Our target was the HTH psq-type domain-containing protein from Bifidobacterium.

Target sequence: MTIDKKVDCIKLAKAVVRQTRNDVLISKTQMTDIAVRCNRNRTTVSRALDTEDMTLSMWFASVSESEIDPLQLINEKIQEQSALADA

Starting nanobody, numbered sequentially along the chain: EVQLLESGGGEVQPGGSLRLSCAASGFISSTSPMSWYRQAPGKQREWVSTIYSSGKTEYAESVKGRFTISRDNAKNTLYLQMSSLRAEDTAVYYCATVGVIEDYGGYYVKEYWGQGTLVTVKP

Modelled complex:
């Protein structure tokens, strides 16, 4: 699967991080555990989730600590954003 | 609204097999965990099995080796393959999952439950 050039990549990134925030809440993953894993302050991780924008290292730490399949999350959001771009 | 609908329940002899299905409708992220629970007559509801987005599966000790949980993300369907059924497995089986709703500026985990499907193992 590729990312169609019609897809708004800013919206795609926000959708991925928004879903990651939801998954962190569902799994009850602690912000301190994510922060340690990516060598950041807890508040930096929390803010990134709240603003729906984070570095790739923070994102990998978030999905890893939360038992989330990163490929499935990305695929879901690419498909959703492709559908929105075609509409 | 997320809706869950179980099917596949029925009567079976001891040692028999059944396959339960749970069709999910509405928006549920494929990253959400999905679970089976059961409630025997006169008892409290008990957890049976969970499958996570990672593919990791967990089972209650009483069903390990006899039950297999699986999911088909393309069909948005959860399955429970039950084998070597015993009288103690007689119960209403429930499908469950979780999502997040936004309300009054906050984010809250919400549980979604099906209505259940009855499994009866004849003595």
């Amino acid at each position: 699967m590729t990312i169609d050039k019609k897809v708004d990549c800013i919206k795609l990134a926000k959708a991925v991080v928004r879903q990651t925030r939801n998954d962190v809440l569902i799994s009850k993953t602690q912000m301190t555990d994510i922060a340690v894993r990516c060598n950041r302050n807890r508040t930096t991780v929390s803010r990134a989730l709240d603003t729906e924008d984070m570095t790739l290292s923070m994102w990998f730490a978030s999905v890893s600590e939360s038992e989330i399949d990163p490929l499935q999350l990305i695929n879901e959001k690419i498909q959703e954003q492709s559908a929105l771009a075609d509409a | 609204e997320v809706q869950l609908l179980e099917s596949g329940g029925g009567e079976v002899q001891p040692g028999g097999s059944l396959r339960l299905s749970c069709a999910a409708s509405g928006f549920i992220s494929s990253t959400s965990p999905m679970s089976w629970y059961r409630q025997a007559p006169g008892k409290q509801r008990e957890w049976v099995s969970t499958i996570y987005s990672s593919g990791k599966t967990e089972y209650a000790e009483s069903v390990k080796g006899r039950f297999t949980i699986s999911r088909d993300n393309a069909k948005n369907t959860l399955y429970l393959q039950m084998s070597s059924l015993r009288a103690e497995d007689t119960a209403v089986y429930y499908c469950a999952t979780v999502g997040v709703i936004e309300d009054y500026g906050g984010y809250y985990v919400k549980e979604y439950w099906g209505q259940g499907t009855l499994v009866t193992v004849k003595p």

Every structure and outcome here reflects a computer prediction of the interface, not a laboratory measurement.

The first variant paired Ser53Asp with Val109Glu, and the prediction was strongly unfavorable. In the starting binder, Ser53 in CDR2 hydrogen-bonded to the backbone of target Asp69, while Val109 in CDR3 rested against target Leu25 and Ile26. The variant could not be placed reliably. An acid beside another acid, or a charge on a hydrophobic patch, could each explain that.

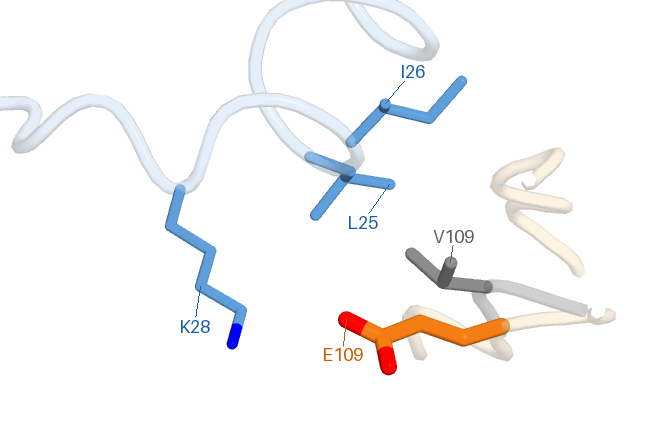
Val109Glu overlaid on the earlier pose near target Leu25, Ile26 and Lys28, with the old side chain gray, the new one orange and target residues blue. The close-ups each come from a single predicted structure, whose polar contacts are dashed; a bond that most other predictions lack is treated as absent in the text.

With Val98Ser in CDR3, the binder was predicted to bind better. Both side chains touched target Ile26, but binder Lys56 now reached target Glu67 as well. Perhaps the smaller residue let the binder settle differently. This became the best design so far, and Ser98 was carried forward.

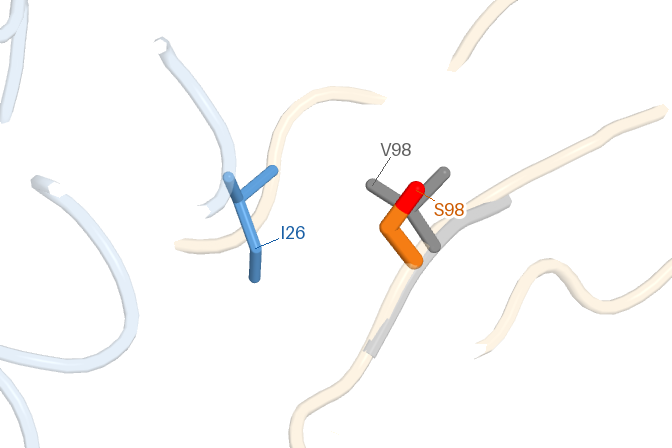
Val98Ser beside target Ile26.

Carrying Ser32Asn and Val100Asn, the binder formed a far weaker predicted interaction than the best design so far. Its Ser32, in CDR1, had only grazed target Asp23 and Ile26, whereas Val100, in CDR3, had nestled against target Asn22, Leu25 and Ile26. No dependable complex emerged. A polar amide may suit that largely greasy patch poorly, though the two mutations were not separated.

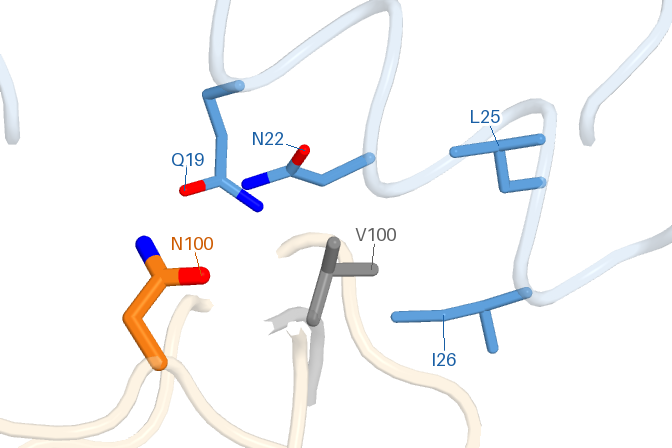
Val100Asn overlaid on the earlier pose, with target Asn22, Leu25 and Ile26.

Phe27His, in CDR1, had essentially no predicted effect. Neither ring made lasting contact with the target, which may be why the swap mattered little. A hydrogen bond from binder Ser29 to target Gln19 disappeared without evident cost, and Phe27 stayed.

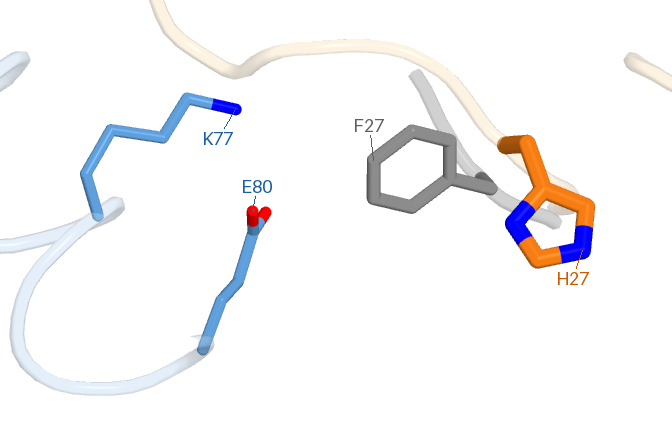
Phe27His near target Lys77 and Glu80.

When Thr31Ile and Tyr107Asp were made together, the binder was expected to bind far worse. Its Thr31, in CDR1, had hydrogen-bonded to target Asp23 and leaned on Ile68 and Leu73. Its Tyr107, in CDR3, had lain against target Arg21 and Leu25, hydrogen-bonding to the arginine. The variant had no convincing placement, possibly because isoleucine lacks the hydroxyl, or because aspartate put a charge beside the leucine.

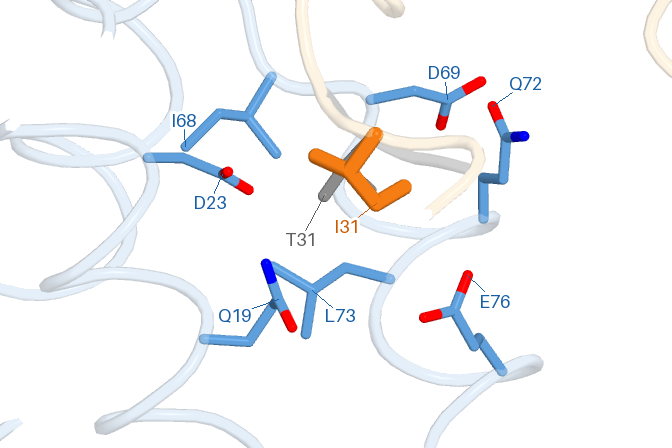
Thr31Ile among target Asp23, Ile68, Gln72 and Leu73.

With Ser53Arg and Val100Leu, the modelled interaction was much weaker than that of the best design so far. Binder Ser53 had hydrogen-bonded to the target backbone at Glu67 and Asp69, and binder Val100 had fitted against target Asn22, Leu25 and Ile26. Both replacements were larger, so crowding at either site might explain why no clear binding mode appeared.

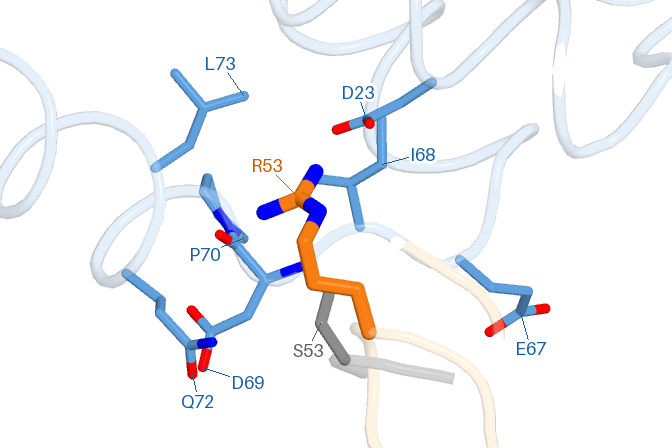
Ser53Arg overlaid on the earlier pose, near target Glu67, Ile68 and Asp69.

Phe27Tyr with Ser32Thr was predicted to be favorable. Unlike phenylalanine, binder Tyr27 hydrogen-bonded to target Lys77 and Glu80, and rested on the latter. Binder Thr32 turned a glancing contact into hydrogen bonds with target Gln19 and Asp23 and packing against Ile26, a mixed site that plausibly suits threonine's hydroxyl and methyl.

Elsewhere, binder Glu102 gained a salt bridge to target Arg21 but approached the like-charged target Glu52. Binder Tyr107 switched its hydrogen bond from target Arg21 to Asp50, and binder Ser29 lost its bond to target Gln19. Both mutations were kept.

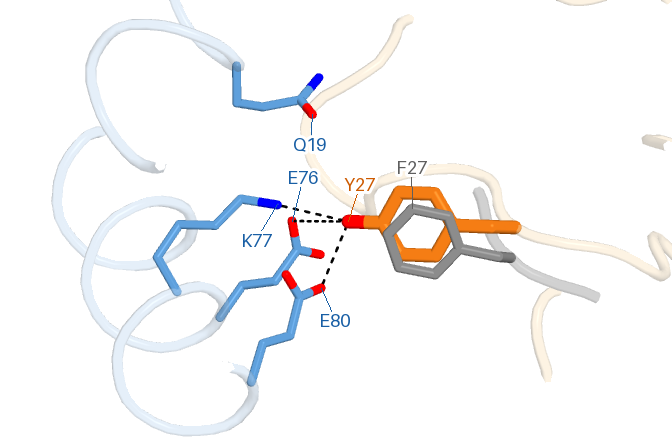
Phe27Tyr with target Glu76, Lys77 and Glu80.

Given Ser30His and Ser53Tyr, the binder was predicted to bind much worse. Its Ser30, in CDR1, had hydrogen-bonded to target Gln72 and Glu76 through both backbone and side chain, and its Ser53 had held the backbone of target Asp69. Rings may have been unable to reproduce those short-range bonds, but the complex was too uncertain to tell.

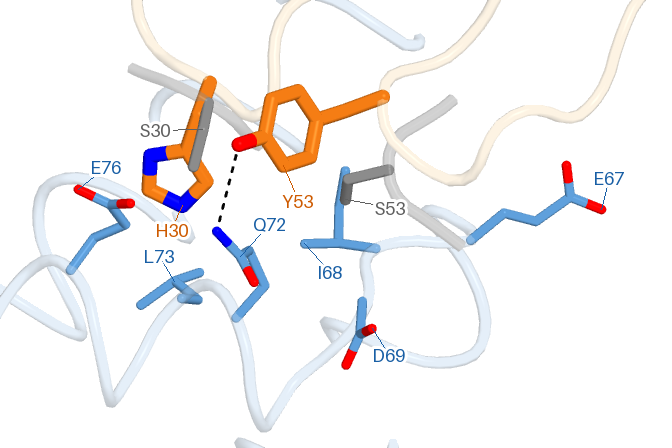
Ser30His and Ser53Tyr near target Asp69, Gln72 and Glu76.

Carrying Tyr52Phe and Ser53Asp in CDR2, the binder had a far weaker computed interaction than the best design so far. Its Tyr52 had lain against target Glu67, with Ser53 bonded to the backbone of target Asp69. Once again, a variant with Asp53 found no reliable position. Repulsion from this acidic loop was a plausible cause, although losing the tyrosine hydroxyl may have contributed.

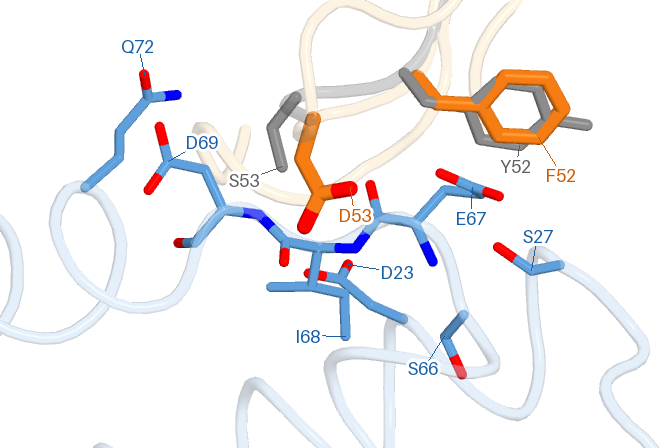
Tyr52Phe and Ser53Asp overlaid on the earlier pose, beside target Glu67, Ile68 and Asp69.

Tyr27Lys was roughly neutral in the prediction. The lysine made no stable contact, giving up the hydrogen bonds to target Lys77 and Glu80. That suggested those bonds were worth little, and that binder Thr32 may have mattered more in the earlier gain. Tyr27 remained.

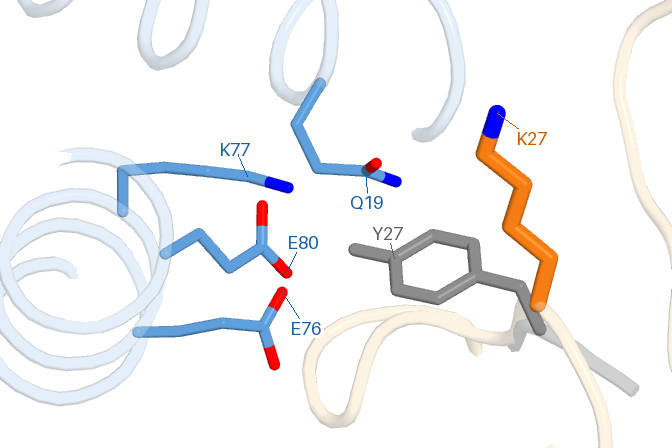
Tyr27Lys near target Lys77 and Glu80.

With Ser29Val and Ser30Lys in CDR1, the binder was expected to bind far worse. Its Ser29 had touched target Gln19 and hydrogen-bonded to Glu76, while its Ser30 had bonded to target Gln72 and Glu76. The variant gave no trustworthy complex, perhaps because both hydroxyls serving that glutamate vanished at once.

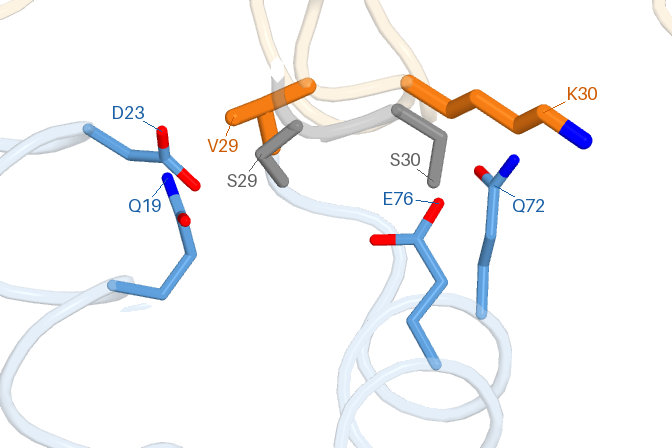
Ser29Val and Ser30Lys with target Gln19, Gln72 and Glu76.

The reversal Ser98Val left the predicted interaction weaker than that of the best design so far. Contact with target Ile26 persisted, but binder Thr32 lost its hydrogen bonds to target Gln19 and Asp23. Binder Thr31 gained a bond to target Gln19 while losing touch with Gln72. The branched valine seemed to disturb how CDR1 sat, and Ser98 was retained.

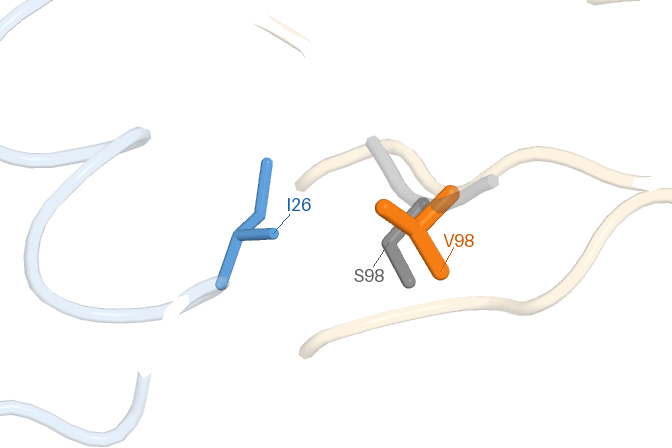
Ser98Val beside target Ile26.

Val100Thr with Tyr107Gln was computed to be strongly unfavorable. Binder Thr100 hydrogen-bonded to target Asn22 and touched Leu25, but lost valine's contact with Ile26. Binder Gln107 still lay on target Arg21 and Leu25, exchanging a bond to Asp50 for bonds to Arg21 and Asn22. New hydrogen bonds apparently could not make up for less hydrophobic cover on this helix.

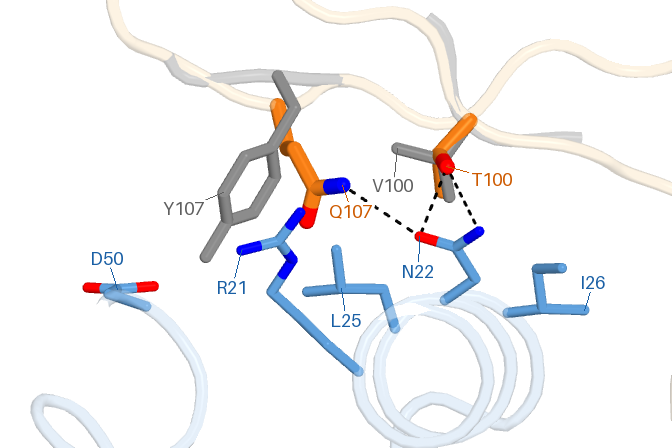
Val100Thr and Tyr107Gln with target Arg21, Asn22, Leu25, Ile26 and Asp50.

When Ser30Leu was made, the binder was predicted to bind about equally well. Leucine lost serine's side-chain hydrogen bonds and its backbone bond to target Gln72, yet still touched that residue and kept the backbone bond to target Glu76. This hydroxyl therefore looked dispensable on its own. The mutation was not adopted.

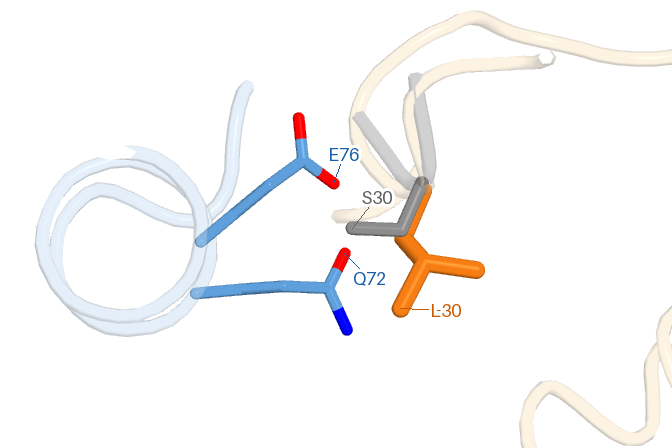
Ser30Leu beside target Gln72 and Glu76.

Carrying Ser29Gly, the binder formed a weaker modelled interaction than the best design so far. Serine had touched target Gln19 and hydrogen-bonded to Glu76, whereas glycine merely brushed the glutamate. Binder Tyr27 also stopped resting on target Glu80, and binder Tyr107 moved its bond from target Asp50 to Arg21. The missing side chain, or a floppier loop, could have been responsible.

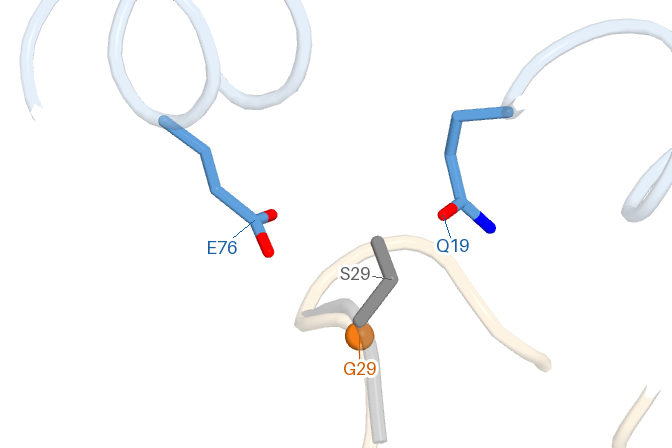
Ser29Gly near target Gln19 and Glu76.

Thr31Glu was strongly unfavorable in the prediction. The threonine had hydrogen-bonded to target Asp23 while tucked against Ile68, Gln72 and Leu73, and this mutation alone left the binder without a credible placement. A longer, negative side chain probably fitted badly in a partly hydrophobic site next to an aspartate.

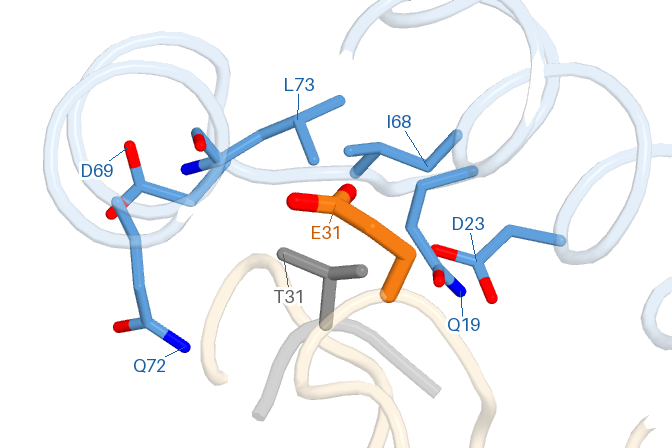
Thr31Glu overlaid on the earlier pose, among target Asp23, Ile68, Gln72 and Leu73.

With Ser98Ala and Tyr107Pro, the binder was predicted to bind better. Its Ala98 kept the contact with target Ile26, and its Pro107 still lay on target Arg21 and Leu25, without tyrosine's bond to Asp50. Binder Glu102 also no longer sat close to target Glu52. Compact nonpolar packing and reduced repulsion may both have helped, though neither mutation was tested alone. Both were kept.

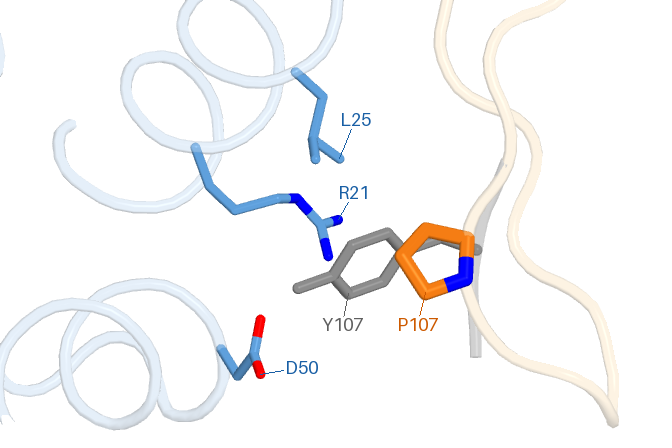
Tyr107Pro with target Arg21, Leu25 and Asp50.

That variant was the best overall. It differed from the start by Phe27Tyr, Ser32Thr, Val98Ala and Tyr107Pro, and was predicted to bind far better, through a confidently modelled interface.

Final sequence: EVQLLESGGGEVQPGGSLRLSCAASGYISSTTPMSWYRQAPGKQREWVSTIYSSGKTEYAESVKGRFTISRDNAKNTLYLQMSSLRAEDTAVYYCATAGVIEDYGGPYVKEYWGQGTLVTVKP

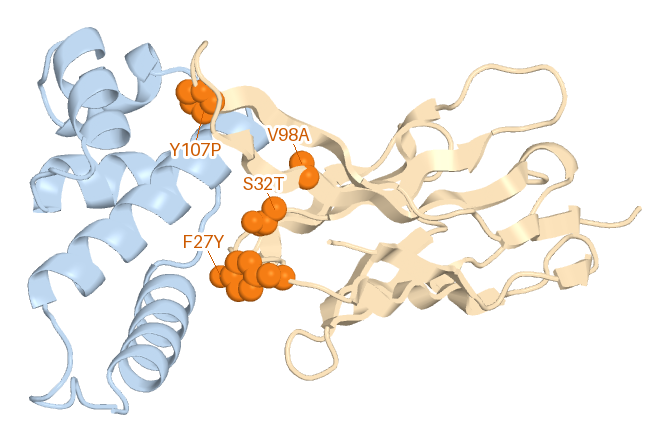
The whole final complex, with the target pale blue, the binder pale orange and side chains that differ from the start as orange spheres.

So what did this target want? Over its Leu25 and Ile26, the predictions favored compact, nonpolar binder residues: Pro33, Val100, Pro107 and Val109, with alanine or serine rather than valine at 98. In CDR1 they favored small hydroxyl-bearing side chains, with Ser29 facing target Glu76, Thr31 facing target Asp23, and Thr32 facing target Gln19 and Asp23. Binder positions 27 and 30 were more forgiving. The target's acidic loop was met by binder Tyr52, Ser53, Ser54 and Lys56, while binder Glu102 paired with target Arg18 and Arg21.

The predictions argued against glutamate at binder position 31 and glycine at 29. Less certainly, because these mutations only came in pairs, they also argued against replacing Ser53 with anything bulky or charged, making Val100 larger or polar, or putting an acid at 107 or 109.